# Mutating a nanobody against HigA

The target is a HigA-family addiction module antidote protein from Enterobacterales.

Target sequence: MRQFKISHPGEIIARDLEDMGISGRRFALNIGVTPATVSRFLAGKTALTPAMAIRIAAALGSTPEFWLRLQSAYDLRQLENRIDTSQIALYGEQGDMQAVTSEH

Starting nanobody, numbered sequentially: QLQLVETGGGLVKPGGSLRLSCVVSGFSFNNYWMAWVRQAPGKELEWVSSIFAAIGLIYYEDSVKGRFTISTDNAKNTLYLQMSSLKPEDTAVYYCARARVGDNPKTLTFAHWGQGTQVTVSS

The predicted pose of the binder on its target:
């Protein structure tokens, strides 16, 4: 069973803009960034920054946190096979931390 | 060609259950907001539930929380709405729809709709 693809946020937004009939140039002018910046982002060539997420949320809706969540999910998917964690020890299970008991 | 086809509607008594299906073709829905919306006779469209499957986000309208469950089957490219504890006020045509990624998951601004399936809850 194959997992579903997580698309780059720029590619997702490009599809939204196409459905809305909004050009990349008009989008760039609206959010106050250069057309070149938008073109690279919509092509998936640059990562979504917090600054860009704020501008995108103002224009397209949702929240900056939602857009950044998409970027994080994409980045993790891209890196999960490139970082070997087999030599990394997990803390806490062998007596590193005591069980936390909440005061009531 | 993009298509959304709803099935599974019918007549059911109050307290009963139904499962609606929406078979999607022409696109993969995992990176879109997908939603169930409904329209009772003579009323405006009402948002019911939304899912963004790629990152596991799910929302429900308050009146259906705990009674309805939205889910997906990625292998079948199908969206589901499991409805239980049905009430007469749930009577409506139910549509599945695709929304822009940036839409609020609770808005009714959807670009693509199915033809709908009738749910009737009556004694």
């Amino acid at each position: 069973m194959r997992q579903f693809k997580i698309s780059h946020p720029g590619e997702i937004i490009a599809r939204d803009l196409e459905d809305m009939g909004i050009s990349g140039r008009r989008f760039a002018l609206n959010i106050g960034v250069t057309p070149a910046t938008v073109s690279r982002f919509l092509a998936g060539k640059t990562a979504l920054t917090p600054a860009m997420a704020i501008r995108i949320a103002a224009a397209l809706g949702s929240t900056p946190e939602f857009w950044l969540r998409l970027q994080s999910a994409y980045d993790l998917r891209q890196l999960e096979n490139r970082i070997d964690t087999s030599q990394i020890a997990l803390y806490g299970e062998q007596g590193d931390m005591q069980a936390v008991t909440s005061e009531h | 060609q993009l298509q959304l086809v709803e099935t599974g509607g019918g007549l059911v008594k109050p307290g009963g259950s139904l499962r609606l299906s929406c078979v999607v073709s022409g696109f993969s829905f995992n990176n879109y907001w997908m939603a169930w919306v409904r329209q009772a006779p003579g009323k405006e469209l009402e948002w019911v539930s939304s899912i963004f499957a790629a990152i596991g986000l799910i929302y429900y309208e308050d009146s259906v929380k705990g009674r309805f469950t939205i889910s997906t089957d990625n292998a079948k490219n199908t969206l589901y709405l499991q409805m239980s504890s049905l009430k007469p006020e749930d009577t409506a045509v139910y549509y599945c729809a695709r929304a822009r990624v940036g839409d609020n998951p609770k808005t009714l601004t959807f670009a693509h709709w199915g033809q709908g399936t009738q749910v009737t809850v009556s004694s």

All structures and outcomes are computed, with a model's score standing in for laboratory measurement.

## Val101→Ala/Gly102→Arg

What happens when one CDR3 residue shrinks and its neighbour grows?

Prediction: This variant is expected to be a stronger binder and becomes the incumbent. The starting nanobody cannot be placed reliably. Now Ala101 meets target Phe66 and Trp67, while Arg102 lies against target Asp16, Met20, Leu60 and Trp67 and shares a backbone hydrogen bond with Ser62. Either mutation could be responsible.

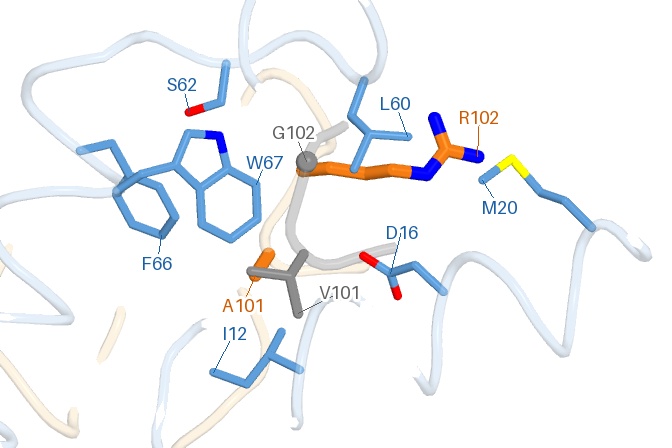
Val101→Ala/Gly102→Arg, old side chains gray and new orange, with target Asp16, Met20, Phe66 and Trp67 in blue. The close-ups each come from a single predicted structure, whose polar contacts are dashed; the description keeps to bonds found in a majority of the models.

## Asn31→Phe/Ala53→Met

Do larger hydrophobic residues suit CDR1 and CDR2?

Prediction: The pair is inferior by the score. Phe31 touches target Ile12 and Arg15 but lacks Asn31's hydrogen bonds to target Ser7 and Arg15, a plausible cost. Met53, like alanine, reaches only target Phe4.

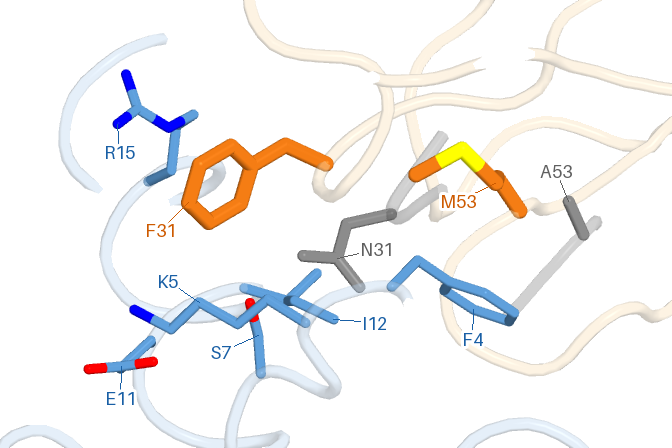
Asn31→Phe/Ala53→Met beside target Phe4, Ser7, Ile12 and Arg15.

## Asn30→Thr/Tyr32→Phe/Phe52→Lys

What about two modest CDR1 changes and a charge in CDR2?

Prediction: A far weaker binder is expected, with no dependable placement. Lysine probably suits target Phe66 and Leu70 less than Phe52's ring does, though the CDR1 mutations also alter residues that hydrogen-bond to target Lys5 and Arg15.

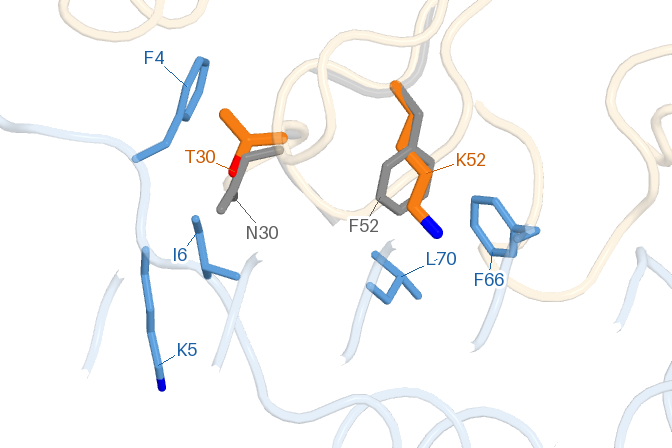
Asn30→Thr/Phe52→Lys laid onto the earlier design's pose, near target Lys5, Phe66 and Leu70.

## Asn30→Ser

Does shortening one polar CDR1 residue matter?

Prediction: Serine is far superior by the score and is carried forward. It keeps asparagine's contact with target Phe4 and hydrogen bond to the Lys5 backbone. Next door, binder Asn31 gains hydrogen bonds to the target backbone at Lys5 and Ser7, suggesting that the smaller residue lets the loop settle.

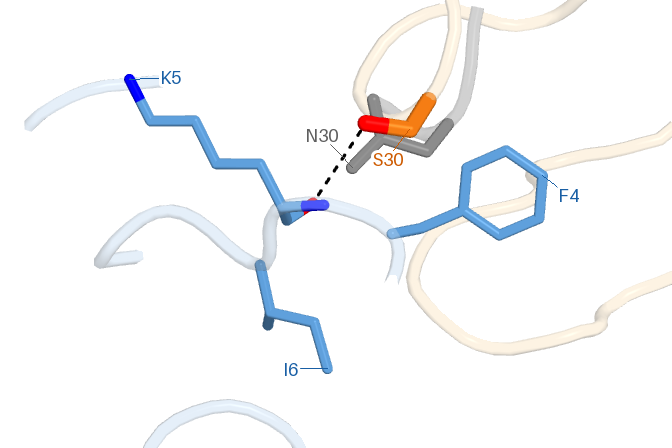
Asn30→Ser with target Phe4, Lys5 and Ile6.

## Leu57→Phe

How does another ring in CDR2 fare?

Prediction: It is far inferior by the score. Phe57 retains target Phe66 and adds Arg69, but binder Phe52 loses target Leu70, and binder Ile55 loses Arg69. The ring seems to displace its neighbours.

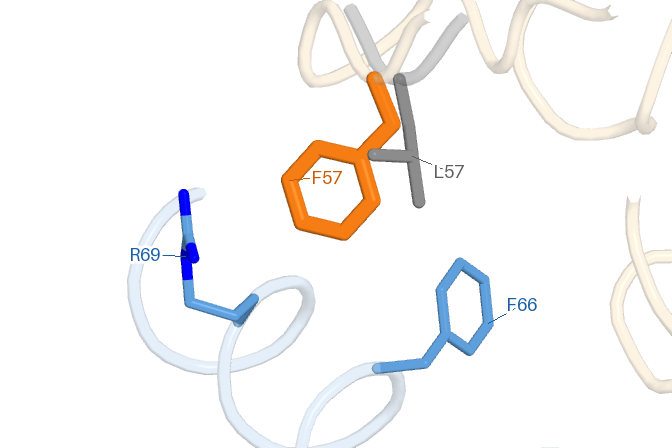
Leu57→Phe beside target Phe66 and Arg69.

## Asn31→Trp/Arg102→Ile

What if polar residues in CDR1 and CDR3 turn hydrophobic?

Prediction: The variant is expected to be a much weaker binder, and its position is uncertain. Tryptophan probably cannot reproduce Asn31's hydrogen bonds, and isoleucine's side chain cannot donate one to target Leu60's backbone as Arg102 does.

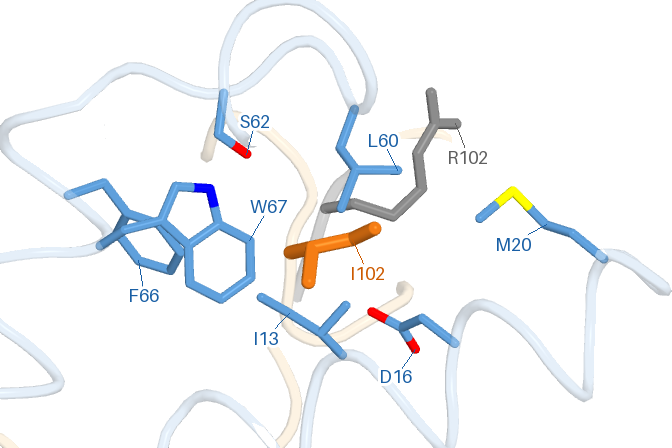
Arg102→Ile among target Asp16, Met20, Leu60 and Trp67.

## Ser28→Asp/Asn31→Tyr/Arg102→Gly

What follows when CDR1 gains an acid and a ring while CDR3 regains glycine?

Prediction: A weaker binder is expected. Position 28 has no steady target contact before or after. Tyr31 still hydrogen-bonds to target Ser7, but the bonds to the Lys5 and Ser7 backbone disappear. Gly102 gives up arginine's packing, perhaps partly offset as binder Arg100 engages target Asp16, Met20 and Leu60.

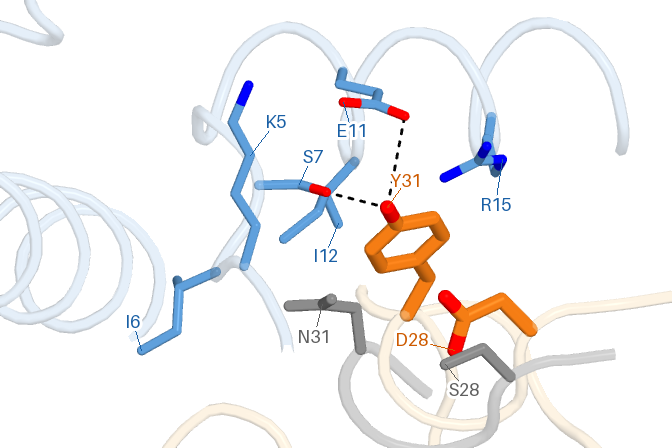
Ser28→Asp/Asn31→Tyr with target Lys5, Ser7, Ile12 and Arg15.

## Phe52→Met/Arg102→His

How do methionine in CDR2 and histidine in CDR3 compare?

Prediction: They are far inferior by the score, and no reliable complex emerges. Flexible methionine may replace the ring poorly against target Phe66 and Leu70, but histidine's share is unknown.

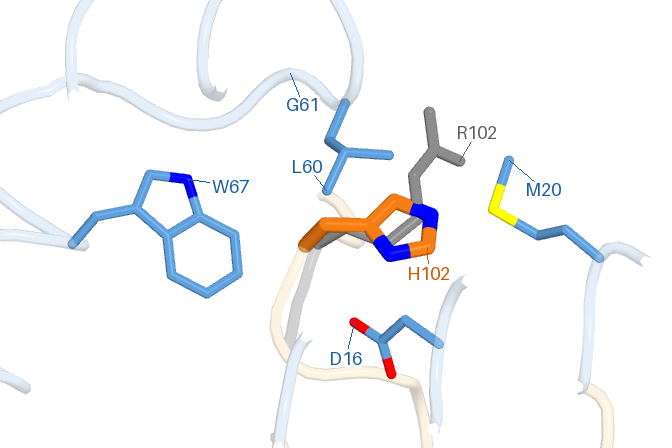
Arg102→His near target Asp16, Met20, Leu60 and Trp67.

## Trp33→Leu/Ala101→Phe

What if aromatic bulk moves from CDR1 to CDR3?

Prediction: This is expected to be a far weaker binder. Phe101 reaches target Ile13, Met20 and Leu60, yet binder positions 33, 55 and 101 all lose target Phe66. The new contacts apparently cannot repay that loss.

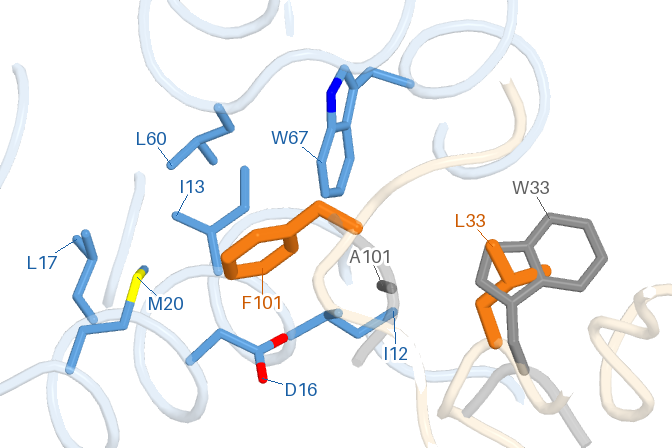
Trp33→Leu/Ala101→Phe with target Ile13, Met20, Leu60 and Trp67.

## Ser30→Ile/Phe52→Leu

Do branched aliphatic residues fit CDR1 and CDR2?

Prediction: By the score they are far inferior, with the docking unresolved. Isoleucine may crowd the spot where Ser30 bonds to target Lys5, while leucine offers target Phe66 no aromatic face.

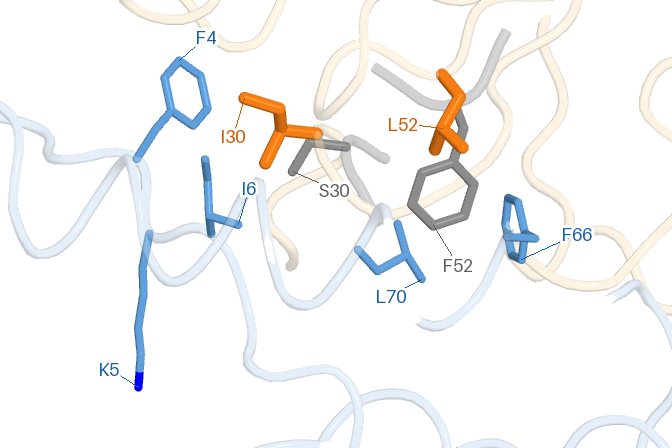
Ser30→Ile/Phe52→Leu near target Phe4, Lys5, Phe66 and Leu70.

## Tyr32→Arg/Ile55→Val/Leu57→Ile

What comes of a CDR1 charge and two conservative CDR2 swaps?

Prediction: A much weaker binder is expected. Arg32 loses tyrosine's contact with target Arg15, possibly through charge repulsion. The shorter Val55 keeps target Leu70 and Ala73 but loses Phe66 and Arg69, although Ile57 touches both.

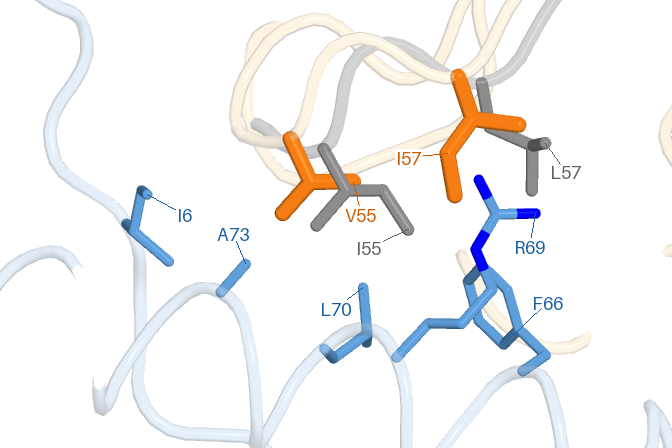
Ile55→Val/Leu57→Ile beside target Phe66, Arg69, Leu70 and Ala73.

## Phe52→Asp

What does a single acid do in CDR2?

Prediction: The variant is far inferior by the score and cannot be positioned with confidence. Here position 52 is tested alone. Its partners, target Phe66 and Leu70, are hydrophobic and would presumably offer a buried carboxylate nothing in exchange for lost water.

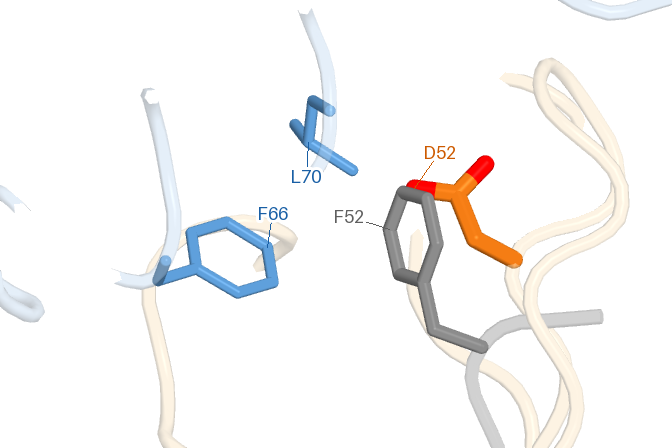
Phe52→Asp with target Phe66 and Leu70.

## Tyr32→His/Ala54→Pro

How about a smaller CDR1 ring and a stiffer CDR2?

Prediction: The pair is inferior by the score. His32 lets go of target Arg15, Pro54 trades target Ile6 for Phe4, and binder Asn31 loses its bonds to the target backbone. A new salt bridge from binder Arg102 to target Asp16 seems insufficient compensation.

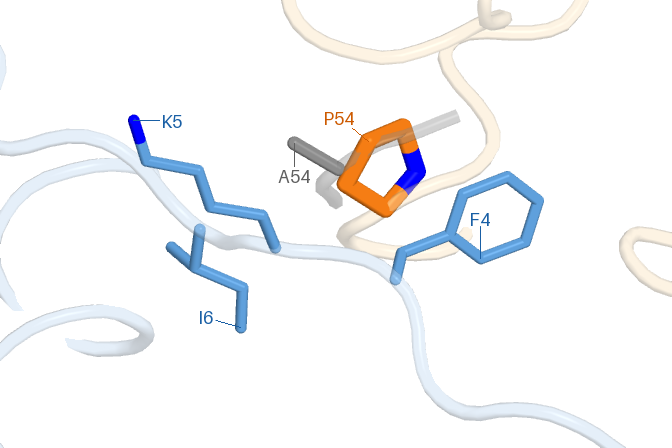
Ala54→Pro near target Phe4, Lys5 and Ile6.

## Phe29→Gly/Ser30→Gly/Ala54→Val

What if CDR1 sheds two side chains while CDR2 grows slightly?

Prediction: This variant is expected to be a stronger binder and takes over as incumbent. The glycines only graze target Phe4, and binder Asn31 drops one hydrogen bond to target Ser7. However, Val54 spans target Phe4 and Ile6, where alanine meets only Ile6. Added packing or a more pliable loop could explain the gain.

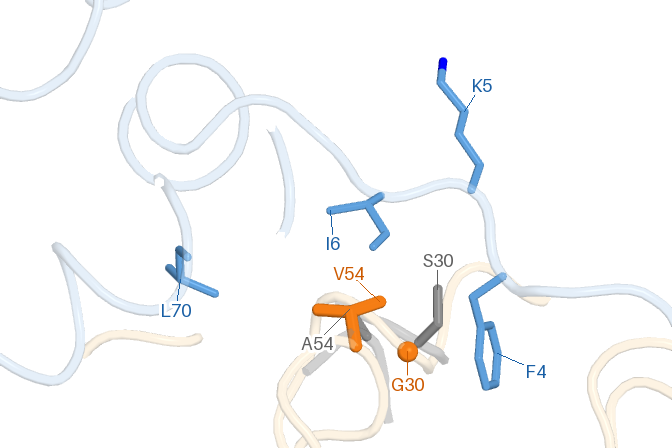
Ser30→Gly/Ala54→Val beside target Phe4, Lys5 and Ile6.

## Ile55→Tyr

Does this CDR2 position prefer an aliphatic or an aromatic residue?

Prediction: Tyrosine is far inferior by the score, leaving no trustworthy arrangement. Ile55 nestles against target Phe66, Arg69 and Leu70, where a long ring with a polar tip may not fit.

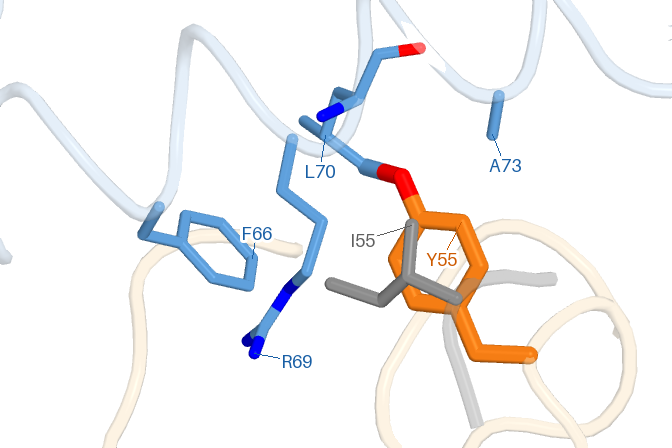
Ile55→Tyr among target Phe66, Arg69 and Leu70.

## Arg102→Ser

How much do length and charge matter at this CDR3 position?

Prediction: The two designs are about level by the score, so the incumbent stays. Ser102 keeps target Leu60, Trp67 and the backbone-mediated bond to Asp16, and adds another hydrogen bond to Asp16. Binder Arg100 takes over target Met20. Arginine thus appears replaceable at 102.

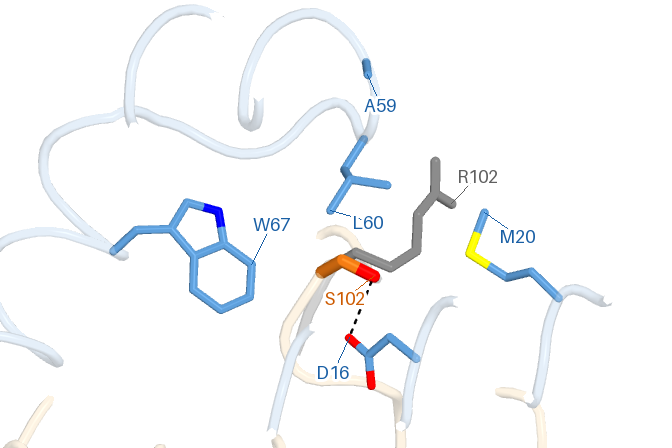
Arg102→Ser with target Asp16, Met20, Leu60 and Trp67.

## Gly29→Tyr/Ala53→Phe/Val54→Phe

What do three new rings across CDR1 and CDR2 bring?

Prediction: They are expected to make a far weaker binder. Tyr29 reaches target Phe4, but Phe53 hardly does, and Phe54 retains only target Ile6. Binder framework residues Thr72 and Asn74 lose target Phe4 and Gln3 respectively, which suggests crowding.

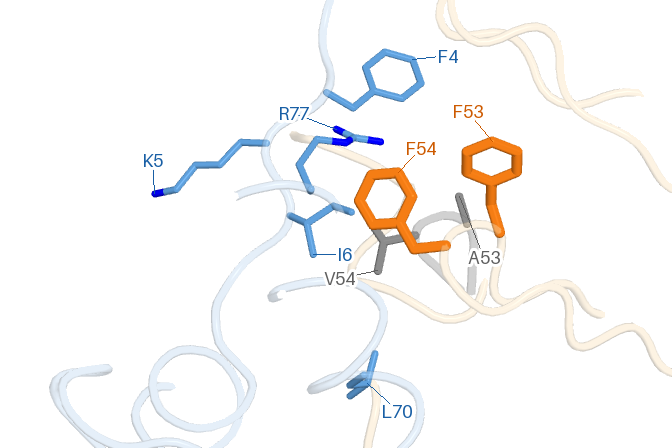
Ala53→Phe/Val54→Phe near target Phe4 and Ile6.

## Tyr32→Phe/Phe52→Leu/Leu57→Pro

What if CDR1 drops a hydroxyl while CDR2 takes leucine and proline?

Prediction: The result is far inferior by the score, with no credible docking. Tyr32's hydroxyl is no longer available to target Arg15, and two partners of target Phe66 change. Any of these could contribute.

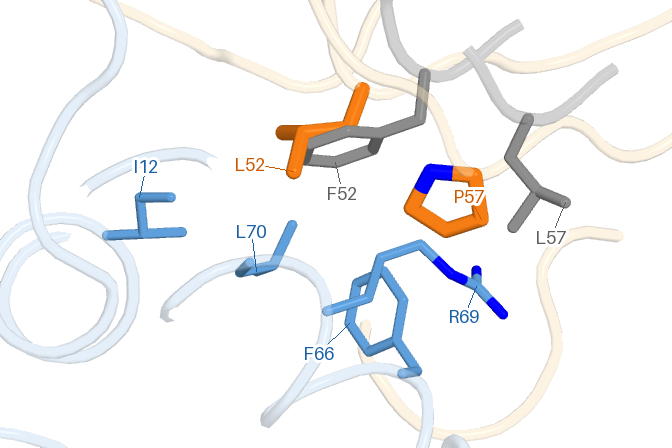
Phe52→Leu/Leu57→Pro beside target Phe66, Arg69 and Leu70.

## Asn31→Gln/Ala101→Glu/Arg102→Ile

How does a longer CDR1 amide combine with a more acidic CDR3?

Prediction: A far weaker binder is expected, and its placement is unreliable. Glutamate would put charge where Ala101 meets target Phe66 and Trp67, close to acidic Asp16. That looks unfavorable, though the other mutations may also disrupt hydrogen bonds.

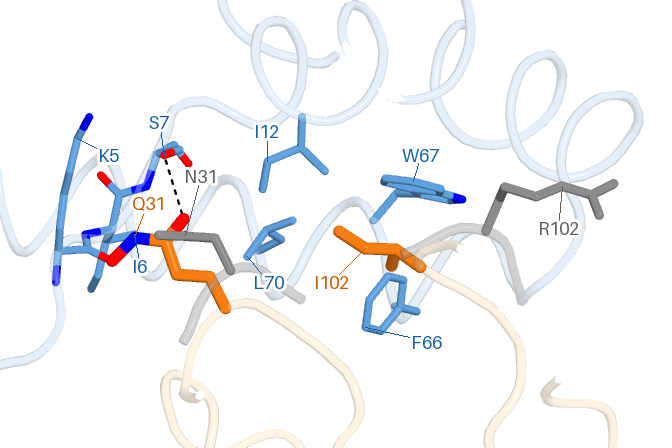
Asn31→Gln/Arg102→Ile with target Lys5, Ser7, Phe66 and Trp67.

## Phe29→Gly/Asn30→Gly/Ala54→Val/Val101→Ala/Gly102→Arg

The best design overall carries these five mutations. It is expected to be a far stronger binder than the start, with a confidently modelled interface.

Final sequence: QLQLVETGGGLVKPGGSLRLSCVVSGFSGGNYWMAWVRQAPGKELEWVSSIFAVIGLIYYEDSVKGRFTISTDNAKNTLYLQMSSLKPEDTAVYYCARARARDNPKTLTFAHWGQGTQVTVSS

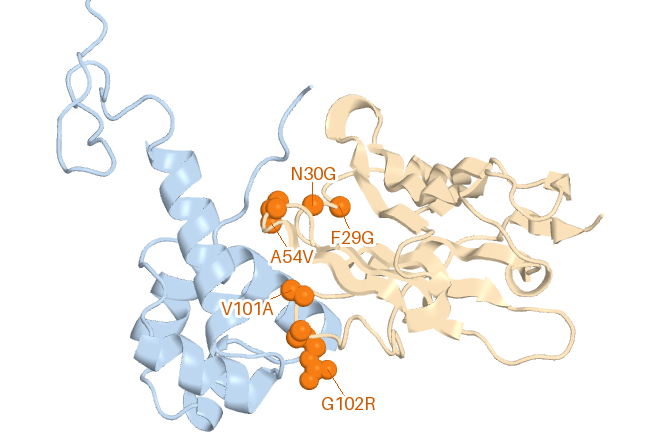
The final complex, target pale blue and binder pale orange, with side chains that differ from the start as orange spheres.

What, then, does this target want? The predictions favor a closely fitted hydrophobic cluster around target Phe66, built from binder Trp33, aromatic Phe52, aliphatic Ile55 and Leu57, and small Ala101. Near target Phe4 and Ile6, they favor compact binder residues at 30, 53 and 54, supported by framework Thr72 and Asn74.

They also favor polar partners: binder Asn31 for the target backbone at Lys5 and Ser7, Tyr32 for target Arg15, and arginine or serine at 102 beside target Asp16. Binder Arg100, never mutated, forms a salt bridge with target Asp19.

Single mutations argue against an acid at binder position 52, tyrosine at 55 and phenylalanine at 57. Combined mutations suggest, less firmly, avoiding extra bulk at 31, 53 and 101, particularly where a new contact displaces existing ones.